# An antibody Fv against an asymmetrical bis(5'-nucleosyl)-tetraphosphatase

The binder covered one helix and the neighbouring acid-rich loops of an asymmetrical bis(5'-nucleosyl)-tetraphosphatase from the bacterial candidate phyla. All structures and binding effects here came from computation, not experiment.

Target: MQYSYGIIPFLKEKSGYNVLLVQHIGGHWSFPKGRMEPQETPLQTAKREVFEETGLTDITVFPNVYFDHYYSFFDREGGLINKRVGFFVGEVYDDTVVLQKAELRNFCWKSVENALRLLTFESDKNILQKAYVHFVKH

Starting Fv: VH: EVQLVESGGGLVQPGGSLRLSCAASEFTISSYRMSWVRQAPGKGLEWVSVIYRNGRARYADSVKGRFTISRDSSKNTLYLQMNSLRAEDTAVYYCARVLRYSGFGYWGQGTLVTVSS VL: DIQMTQPPSPLFASVGDRVTITCRASQSINNAVAWYQQKPGKAPKLLIYKASNLQSGVPSRFSGSGSETEFTLTISSLQPDDFATYYCQQFFDRPLTFGQGTKVEIK

Predicted complex (target, then binder):
Amino acid sequence: MQYSYGIIPFLKEKSGYNVLLVQHIGGHWSFPKGRMEPQETPLQTAKREVFEETGLTDITVFPNVYFDHYYSFFDREGGLINKRVGFFVGEVYDDTVVLQKAELRNFCWKSVENALRLLTFESDKNILQKAYVHFVKH
Amino acid sequence: EVQLVESGGGLVQPGGSLRLSCAASEFTISSYRMSWVRQAPGKGLEWVSVIYRNGRARYADSVKGRFTISRDSSKNTLYLQMNSLRAEDTAVYYCARVLRYSGFGYWGQGTLVTVSS
Amino acid sequence: DIQMTQPPSPLFASVGDRVTITCRASQSINNAVAWYQQKPGKAPKLLIYKASNLQSGVPSRFSGSGSETEFTLTISSLQPDDFATYYCQQFFDRPLTFGQGTKVEIK
Repeated sequence: MQYSYGIIPFLKEKSGYNVLLVQHIGGHWSFPKGRMEPQETPLQTAKREVFEETGLTDITVFPNVYFDHYYSFFDREGGLINKRVGFFVGEVYDDTVVLQKAELRNFCWKSVENALRLLTFESDKNILQKAYVHFVKH
Repeated sequence: EVQLVESGGGLVQPGGSLRLSCAASEFTISSYRMSWVRQAPGKGLEWVSVIYRNGRARYADSVKGRFTISRDSSKNTLYLQMNSLRAEDTAVYYCARVLRYSGFGYWGQGTLVTVSS
Repeated sequence: DIQMTQPPSPLFASVGDRVTITCRASQSINNAVAWYQQKPGKAPKLLIYKASNLQSGVPSRFSGSGSETEFTLTISSLQPDDFATYYCQQFFDRPLTFGQGTKVEIK
């Protein structure tokens, strides 16, 4: 079982909320995330990976609120990989992004409605909808 | 050149209030994150508060509920309203312009607040 | 909270010395570190941001290095103007925190 953690980063604007999406080298759109390292908590992983991928710091993460999904795939040697991906919900205060070019090709800030159209995977769309409900209650 | 000039410090009794001002020149204060940082006599630096470009504010736990950061765009001025002052609030208070990834790029010269009976 | 630890003060040095000041973070913060110089009665002055980037107007004898948890400020050849207190600061997460400072004094 591989574990990856990220943060769904919301930015409050005058007219509503925007969320950060990143585009991976392979072309798909999702949230910033990455693999857990030894001796890290899920939250430590999420903050580290979001910083490494996007340069975002100073993130207010909602305690005890996160969403996950599971999937499986085969690696290059034909081995079965089971993966758990978890996302925390966070508020950010600056929209400046510096991409990690080794893994990401693009980024954008979108309204929730437009982000739902752009996200590649249905699981990420479902997670965004749930995250938005929790975010707006704060 | 970018300048930040603090004022409003002074001697105040415990439980009292004081409002610090920080006048900015050569840049628009609402276009940057702005912060207050303090330094007790003979001690190190302590972050106090930040106001973000969108007007949201955040505070160190030691001052939360007692201090309020704000700004006035028409006067290009940052404020720190300090209420329920305590002896441990005695410090030089600096205003600073925050750089995105490097902390505090520009500082005022500071204003001394002394909280004593 | 992320703690930033600097070596005990003071650090004694002579003009012309290569001076190295270290700073350790209590958790990995990538390169989210800034360094400041402060002289008595003056505001701090930003020297280095993002661990290794020299702020505009800072002499090239100052440099920074490190990542993750270990960071270093180096003065390649100490000048009389460099006797001061030096602070590291993390800007990875709130609350923003500083090291306790390292005072560089004349030997």

Numbering is sequential along each chain. The light chain lay mainly against target helix residues K47, R48 and F51, the heavy chain against E91 to T96, and both reached D58. Each trial was made on the best design so far, called the reference, and compared with it.

## Acidic loops and helix face

Trial 1 combined heavy-chain R56I with light-chain N30Q/R94L. R56 had paired with target E91 and rested on Y93 near K12, N30 had touched F51, and R94 had bonded to D58 and T60. The variant ranked far lower. It had no reliable binding pose, so lost charge pairing was only a possible explanation.

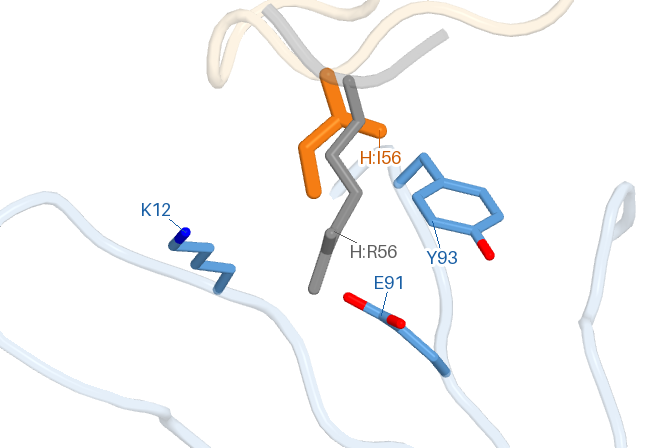
Heavy-chain R56I near target K12, E91 and Y93, with the old side chain gray, the new one orange and target residues blue. Here and below, any dashes link polar atoms that lie close in one sampled model; the text counts only contacts that most of the models share.

In trial 2, heavy-chain L99E accompanied light-chain N30Y/N31S. L99 had no stable contact, while N30 lay on target F51 and N31 grazed it. The modelled interface improved greatly, making this the reference. Y30 covered both R48 and F51, whereas E99 and S31 added no contacts. A broad ring plausibly suited those large helix side chains, but the pose also shifted, and no substitution was isolated.

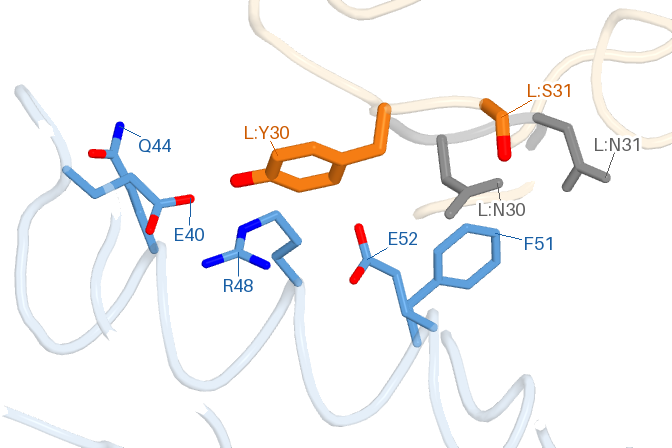
Light-chain N30Y/N31S with target E40, Q44, R48, F51 and E52.

Trial 3 replaced two arginines, through heavy-chain R100E and light-chain R94M. R100 had touched target T96 and the V97 backbone, and R94 still bonded to D58 and T60. This design ranked higher and was carried forward. E100 lay against V98 and M94 against D58, while heavy-chain R58 gained a salt bridge to target D58. That handover may have made the light-chain arginine dispensable.

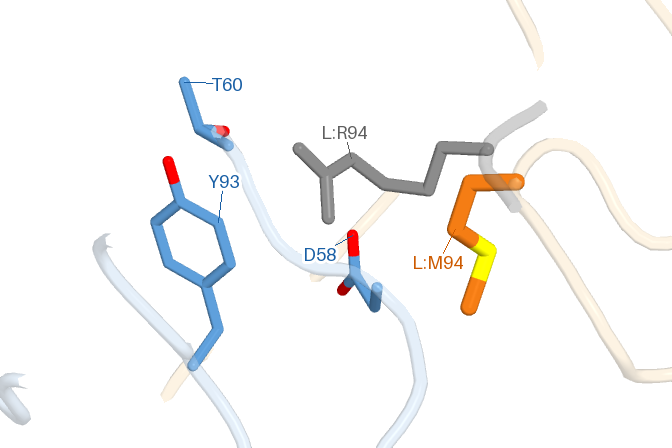
Light-chain R94M with target D58, T60 and Y93.

Next, trial 4 introduced heavy-chain R33E/R58Y and light-chain A32P. The arginines had formed salt bridges with target D94 and D58 respectively, and A32 had sat on F51. The combination was predicted to destabilize the complex severely, and no dependable pose emerged. Glutamate facing D94 could have caused repulsion, although losing R58 or constraining a loop with proline might also have mattered.

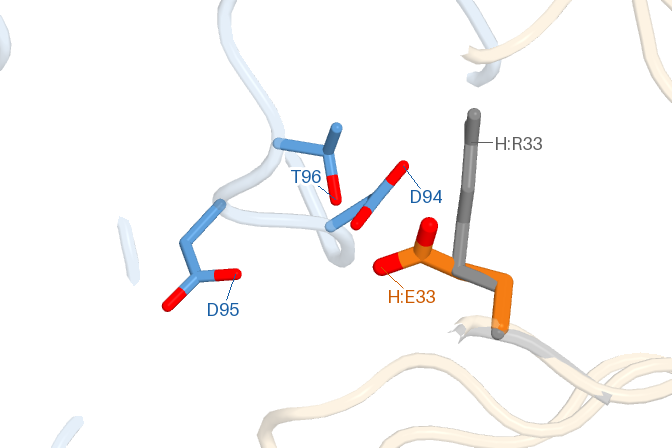
Heavy-chain R33E, overlaid on the earlier pose, with target D94, D95 and T96.

Trial 5 made light-chain Y30Q/M94Y, where Y30 had rested on target R48 and M94 on D58. The variant ranked much lower, with its placement on the target uncertain. A rigid ring may have fitted poorly where flexible methionine had been, but the pair could not be separated.

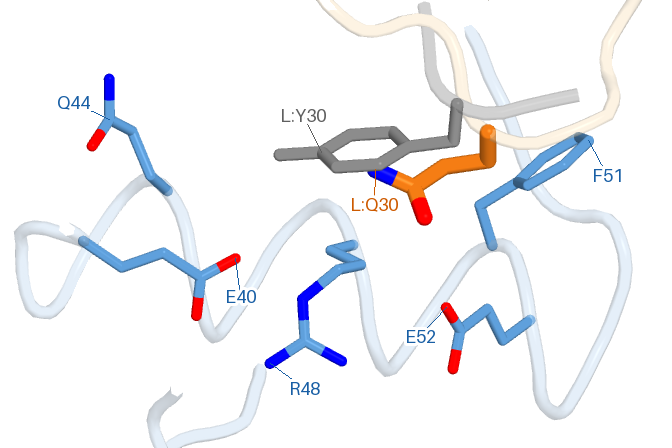
Light-chain Y30Q with target E40, Q44, R48, F51 and E52.

## Heavy-chain CDR loops

Heavy-chain N54D/R56I/E100R made up trial 6. N54 had hydrogen-bonded to the target Y93 backbone, R56 had engaged E91 and Y93, and E100 had touched V98. The modelled interface deteriorated sharply. D54 only brushed Y93, I56 kept Y93 but lost E91, and R100 recovered its earlier contacts. Exchanging a hydrogen-bond donor and a cation for an acid and a hydrocarbon probably suited this acidic edge badly.

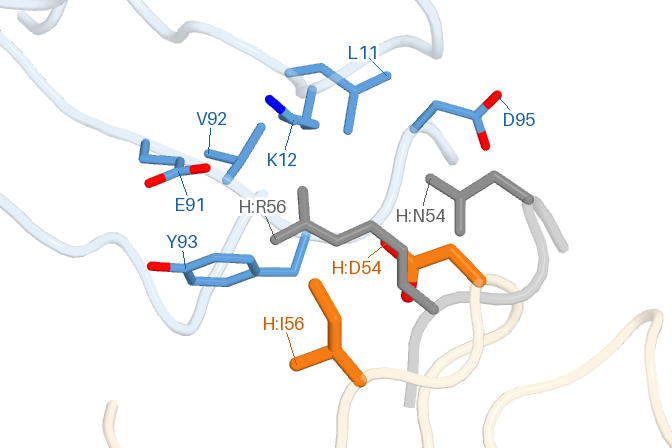
Heavy-chain N54D/R56I with target L11, K12, E91, V92, Y93 and D95.

Trial 7 made heavy-chain S102F/G103S, at two CDR-H3 positions without lasting target contacts. The pair was predicted to stabilize the complex and entered the reference. F102 just reached T57 and D94, S103 stayed clear, and heavy-chain Y52 regained packing on target D58. Such small changes explained little, though a better-supported loop was one possibility.

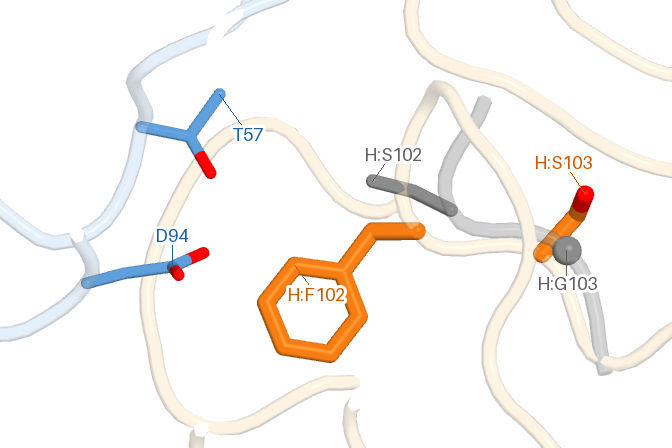
Heavy-chain S102F/G103S with target T57 and D94.

Trial 8 joined heavy-chain R33H/R53D to light-chain F91Y. R33 had paired with target D94 and R53 with D95, both also touching T96, while F91 lay on F51 and bonded through its backbone to T57. The design ranked far below the reference. H33 hydrogen-bonded to D94 without a salt bridge, and D53 put negative charge beside D95. Since Y91 preserved its contacts, poorer charge matching was the likelier cause.

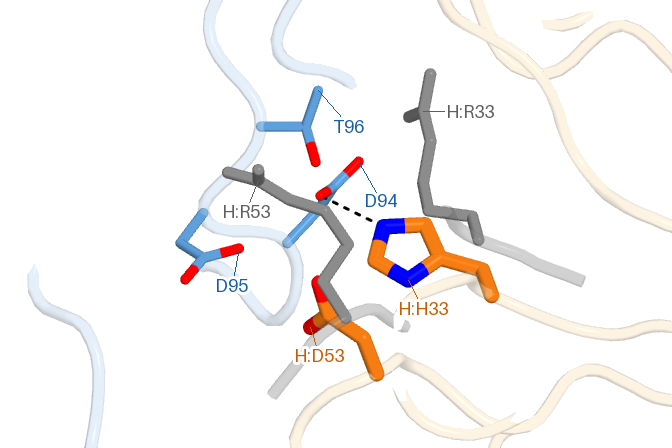
Heavy-chain R33H/R53D with target D94, D95 and T96.

In trial 9, the substitutions were heavy-chain E100D/Y101F and light-chain Q55H. E100 and Y101 had both touched target V98, and Q55 had no regular partner. The ranking hardly moved, and the reference stayed. D100 and F101 both still met V98, suggesting that neither the longer acid nor the tyrosine hydroxyl was essential.

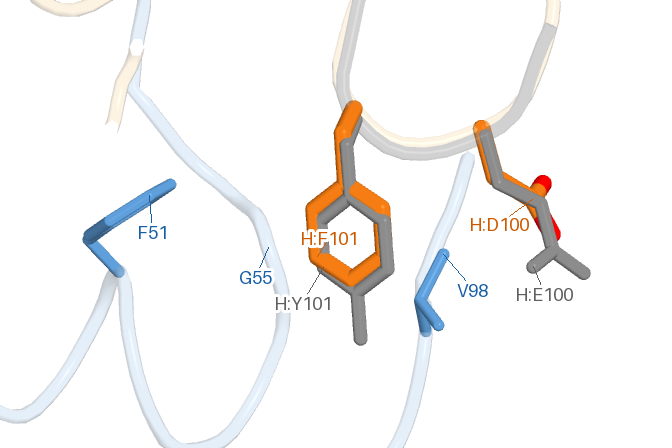
Heavy-chain E100D/Y101F with target F51, G55 and V98.

## Around target F51 and D58

Trial 10 altered CDR-L3 with light-chain F91V/D93E. F91 had contacted target F51 and T57, while D93 had only skimmed K47 and T57. The modelled interface deteriorated. V91 lost both the F51 packing and the backbone hydrogen bond to T57, and E93 remained marginal. Valine was probably too short to replace the ring, even though heavy-chain Y101 now reached F51.

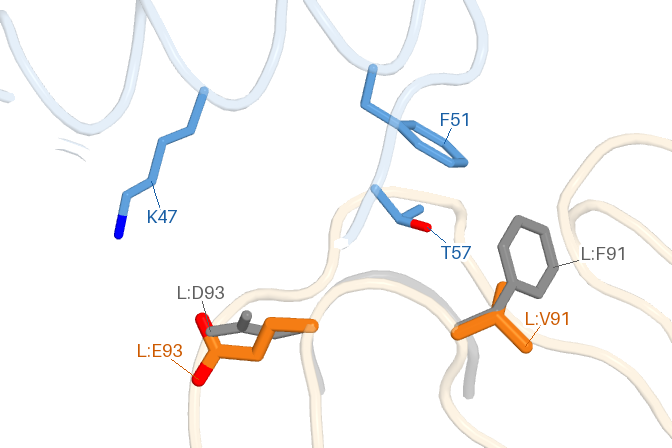
Light-chain F91V/D93E with target K47, F51 and T57.

Trial 11 brought together heavy-chain R58Y/E100R and light-chain A32N. R58 had paired with target D58 and leaned on Y93, E100 had touched V98, and A32 had touched F51. A large destabilization was predicted, with no well-defined pose. As in trial 4, the D58 partner had been removed and the small residue beside F51 replaced, so either could have been responsible.

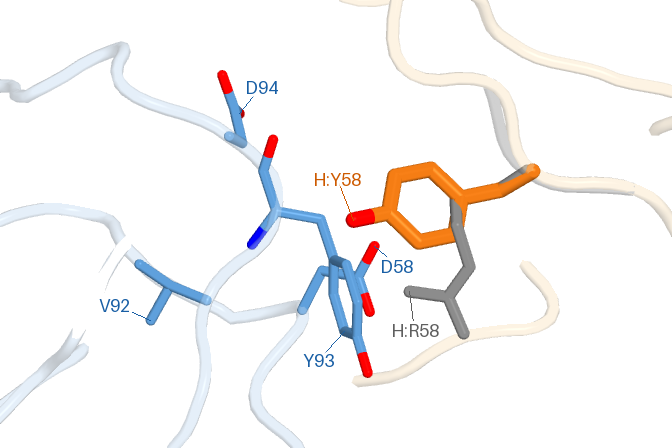
Heavy-chain R58Y, overlaid on the earlier pose, with target D58, V92, Y93 and D94.

## Interface rim and supporting loops

Trial 12 paired heavy-chain R53N with light-chain Y30Q. R53 had bonded to target D95 and T96, and Y30 now hydrogen-bonded to E40 while covering R48. The variant ranked about level with the reference, which was retained. N53 scarcely reached T96, but Q30 packed against R48 and E52, and heavy-chain F102 and light-chain M94 gained packing on T57. Neither old side chain seemed indispensable, which pointed towards M94Y in trial 5, albeit on a different background.

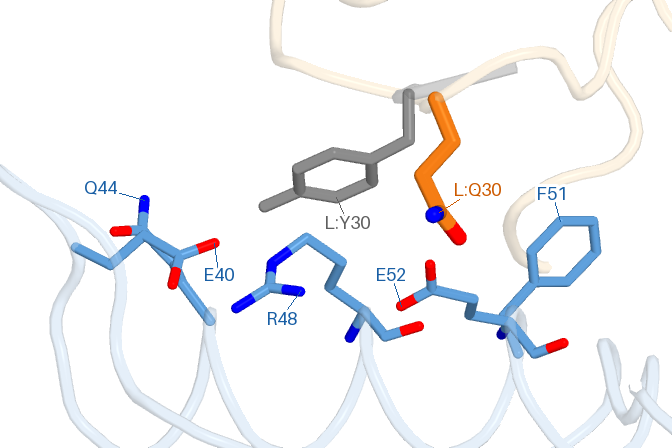
Light-chain Y30Q with target E40, Q44, R48, F51 and E52.

For trial 13, heavy-chain V98I and light-chain L96P changed residues that had no persistent contact with the target. The modelled interface improved, and both were kept. Neither new residue made a steady contact, but light-chain M94 gained packing on T57, while heavy-chain R56 lost a hydrogen bond to the V92 backbone. The benefit was presumably indirect, perhaps through loop shape.

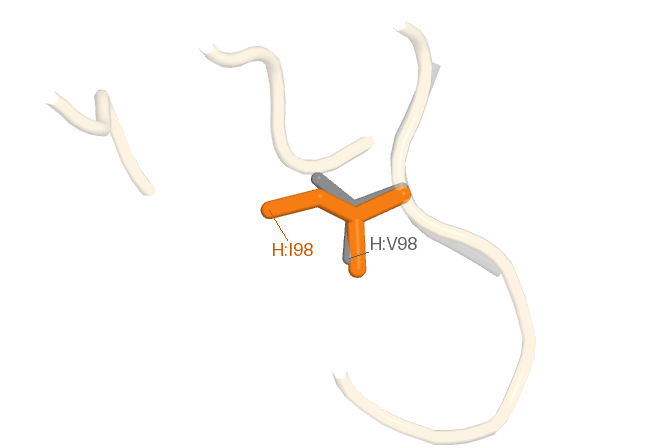
Heavy-chain V98I, with no target residue near enough to draw.

Trial 14 made heavy-chain R53Y and light-chain Y30F. R53 had packed against and hydrogen-bonded to target T96, and Y30 had engaged E40 and R48. The variant ranked lower and was not kept. Y53 bonded to D95 instead, and F30 retained R48 but lost E40. Trial 12 had tolerated losing the same bonds, so the cause may have been bulk at position 53 or the lack of any polar group at position 30.

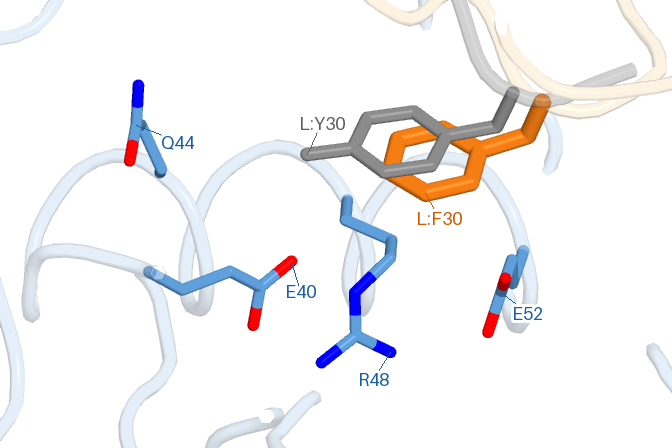
Light-chain Y30F with target E40, Q44, R48 and E52.

## What the target surface wants

The best design came from trial 13 and ranked far above the start, with a confidently modelled interface. It carried heavy-chain V98I/L99E/R100E/S102F/G103S and light-chain N30Y/N31S/R94M/L96P.

Final Fv: VH: EVQLVESGGGLVQPGGSLRLSCAASEFTISSYRMSWVRQAPGKGLEWVSVIYRNGRARYADSVKGRFTISRDSSKNTLYLQMNSLRAEDTAVYYCARIEEYFSFGYWGQGTLVTVSS VL: DIQMTQPPSPLFASVGDRVTITCRASQSIYSAVAWYQQKPGKAPKLLIYKASNLQSGVPSRFSGSGSETEFTLTISSLQPDDFATYYCQQFFDMPPTFGQGTKVEIK

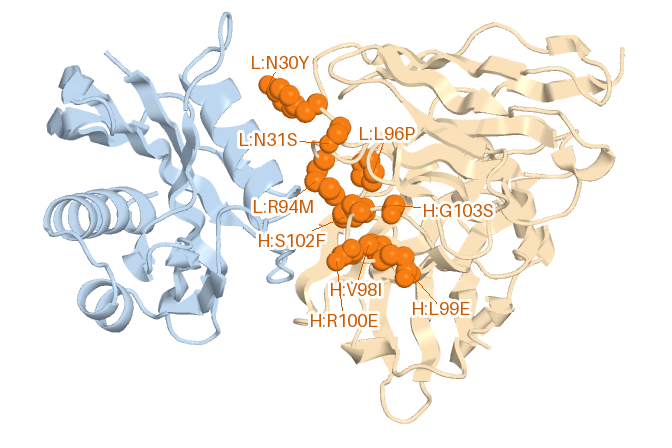
The final complex, with the target pale blue, the binder pale orange and side chains differing from the start as orange spheres.

Substitutions always came in groups, so individual preferences remain inferences. On the acidic loops and their edge, the predictions favored heavy-chain arginines at 33, 56 and 58, facing target D94, E91 and D58, supported by heavy-chain Y52 packing and an N54 hydrogen bond to the Y93 backbone.

On the helix, they favored aromatic cover of target F51 by light-chain F91 and F92 and heavy-chain Y101, with small light-chain A32 alongside and light-chain D93 opposite K47. Light-chain position 30 suited tyrosine, or possibly glutamine, against R48, and position 94 suited flexible methionine over T57 and D58.

The predictions disfavored removing the three anchoring arginines, placing acids at heavy-chain 33, 53 or 54, shrinking light-chain 91, or enlarging light-chain 32.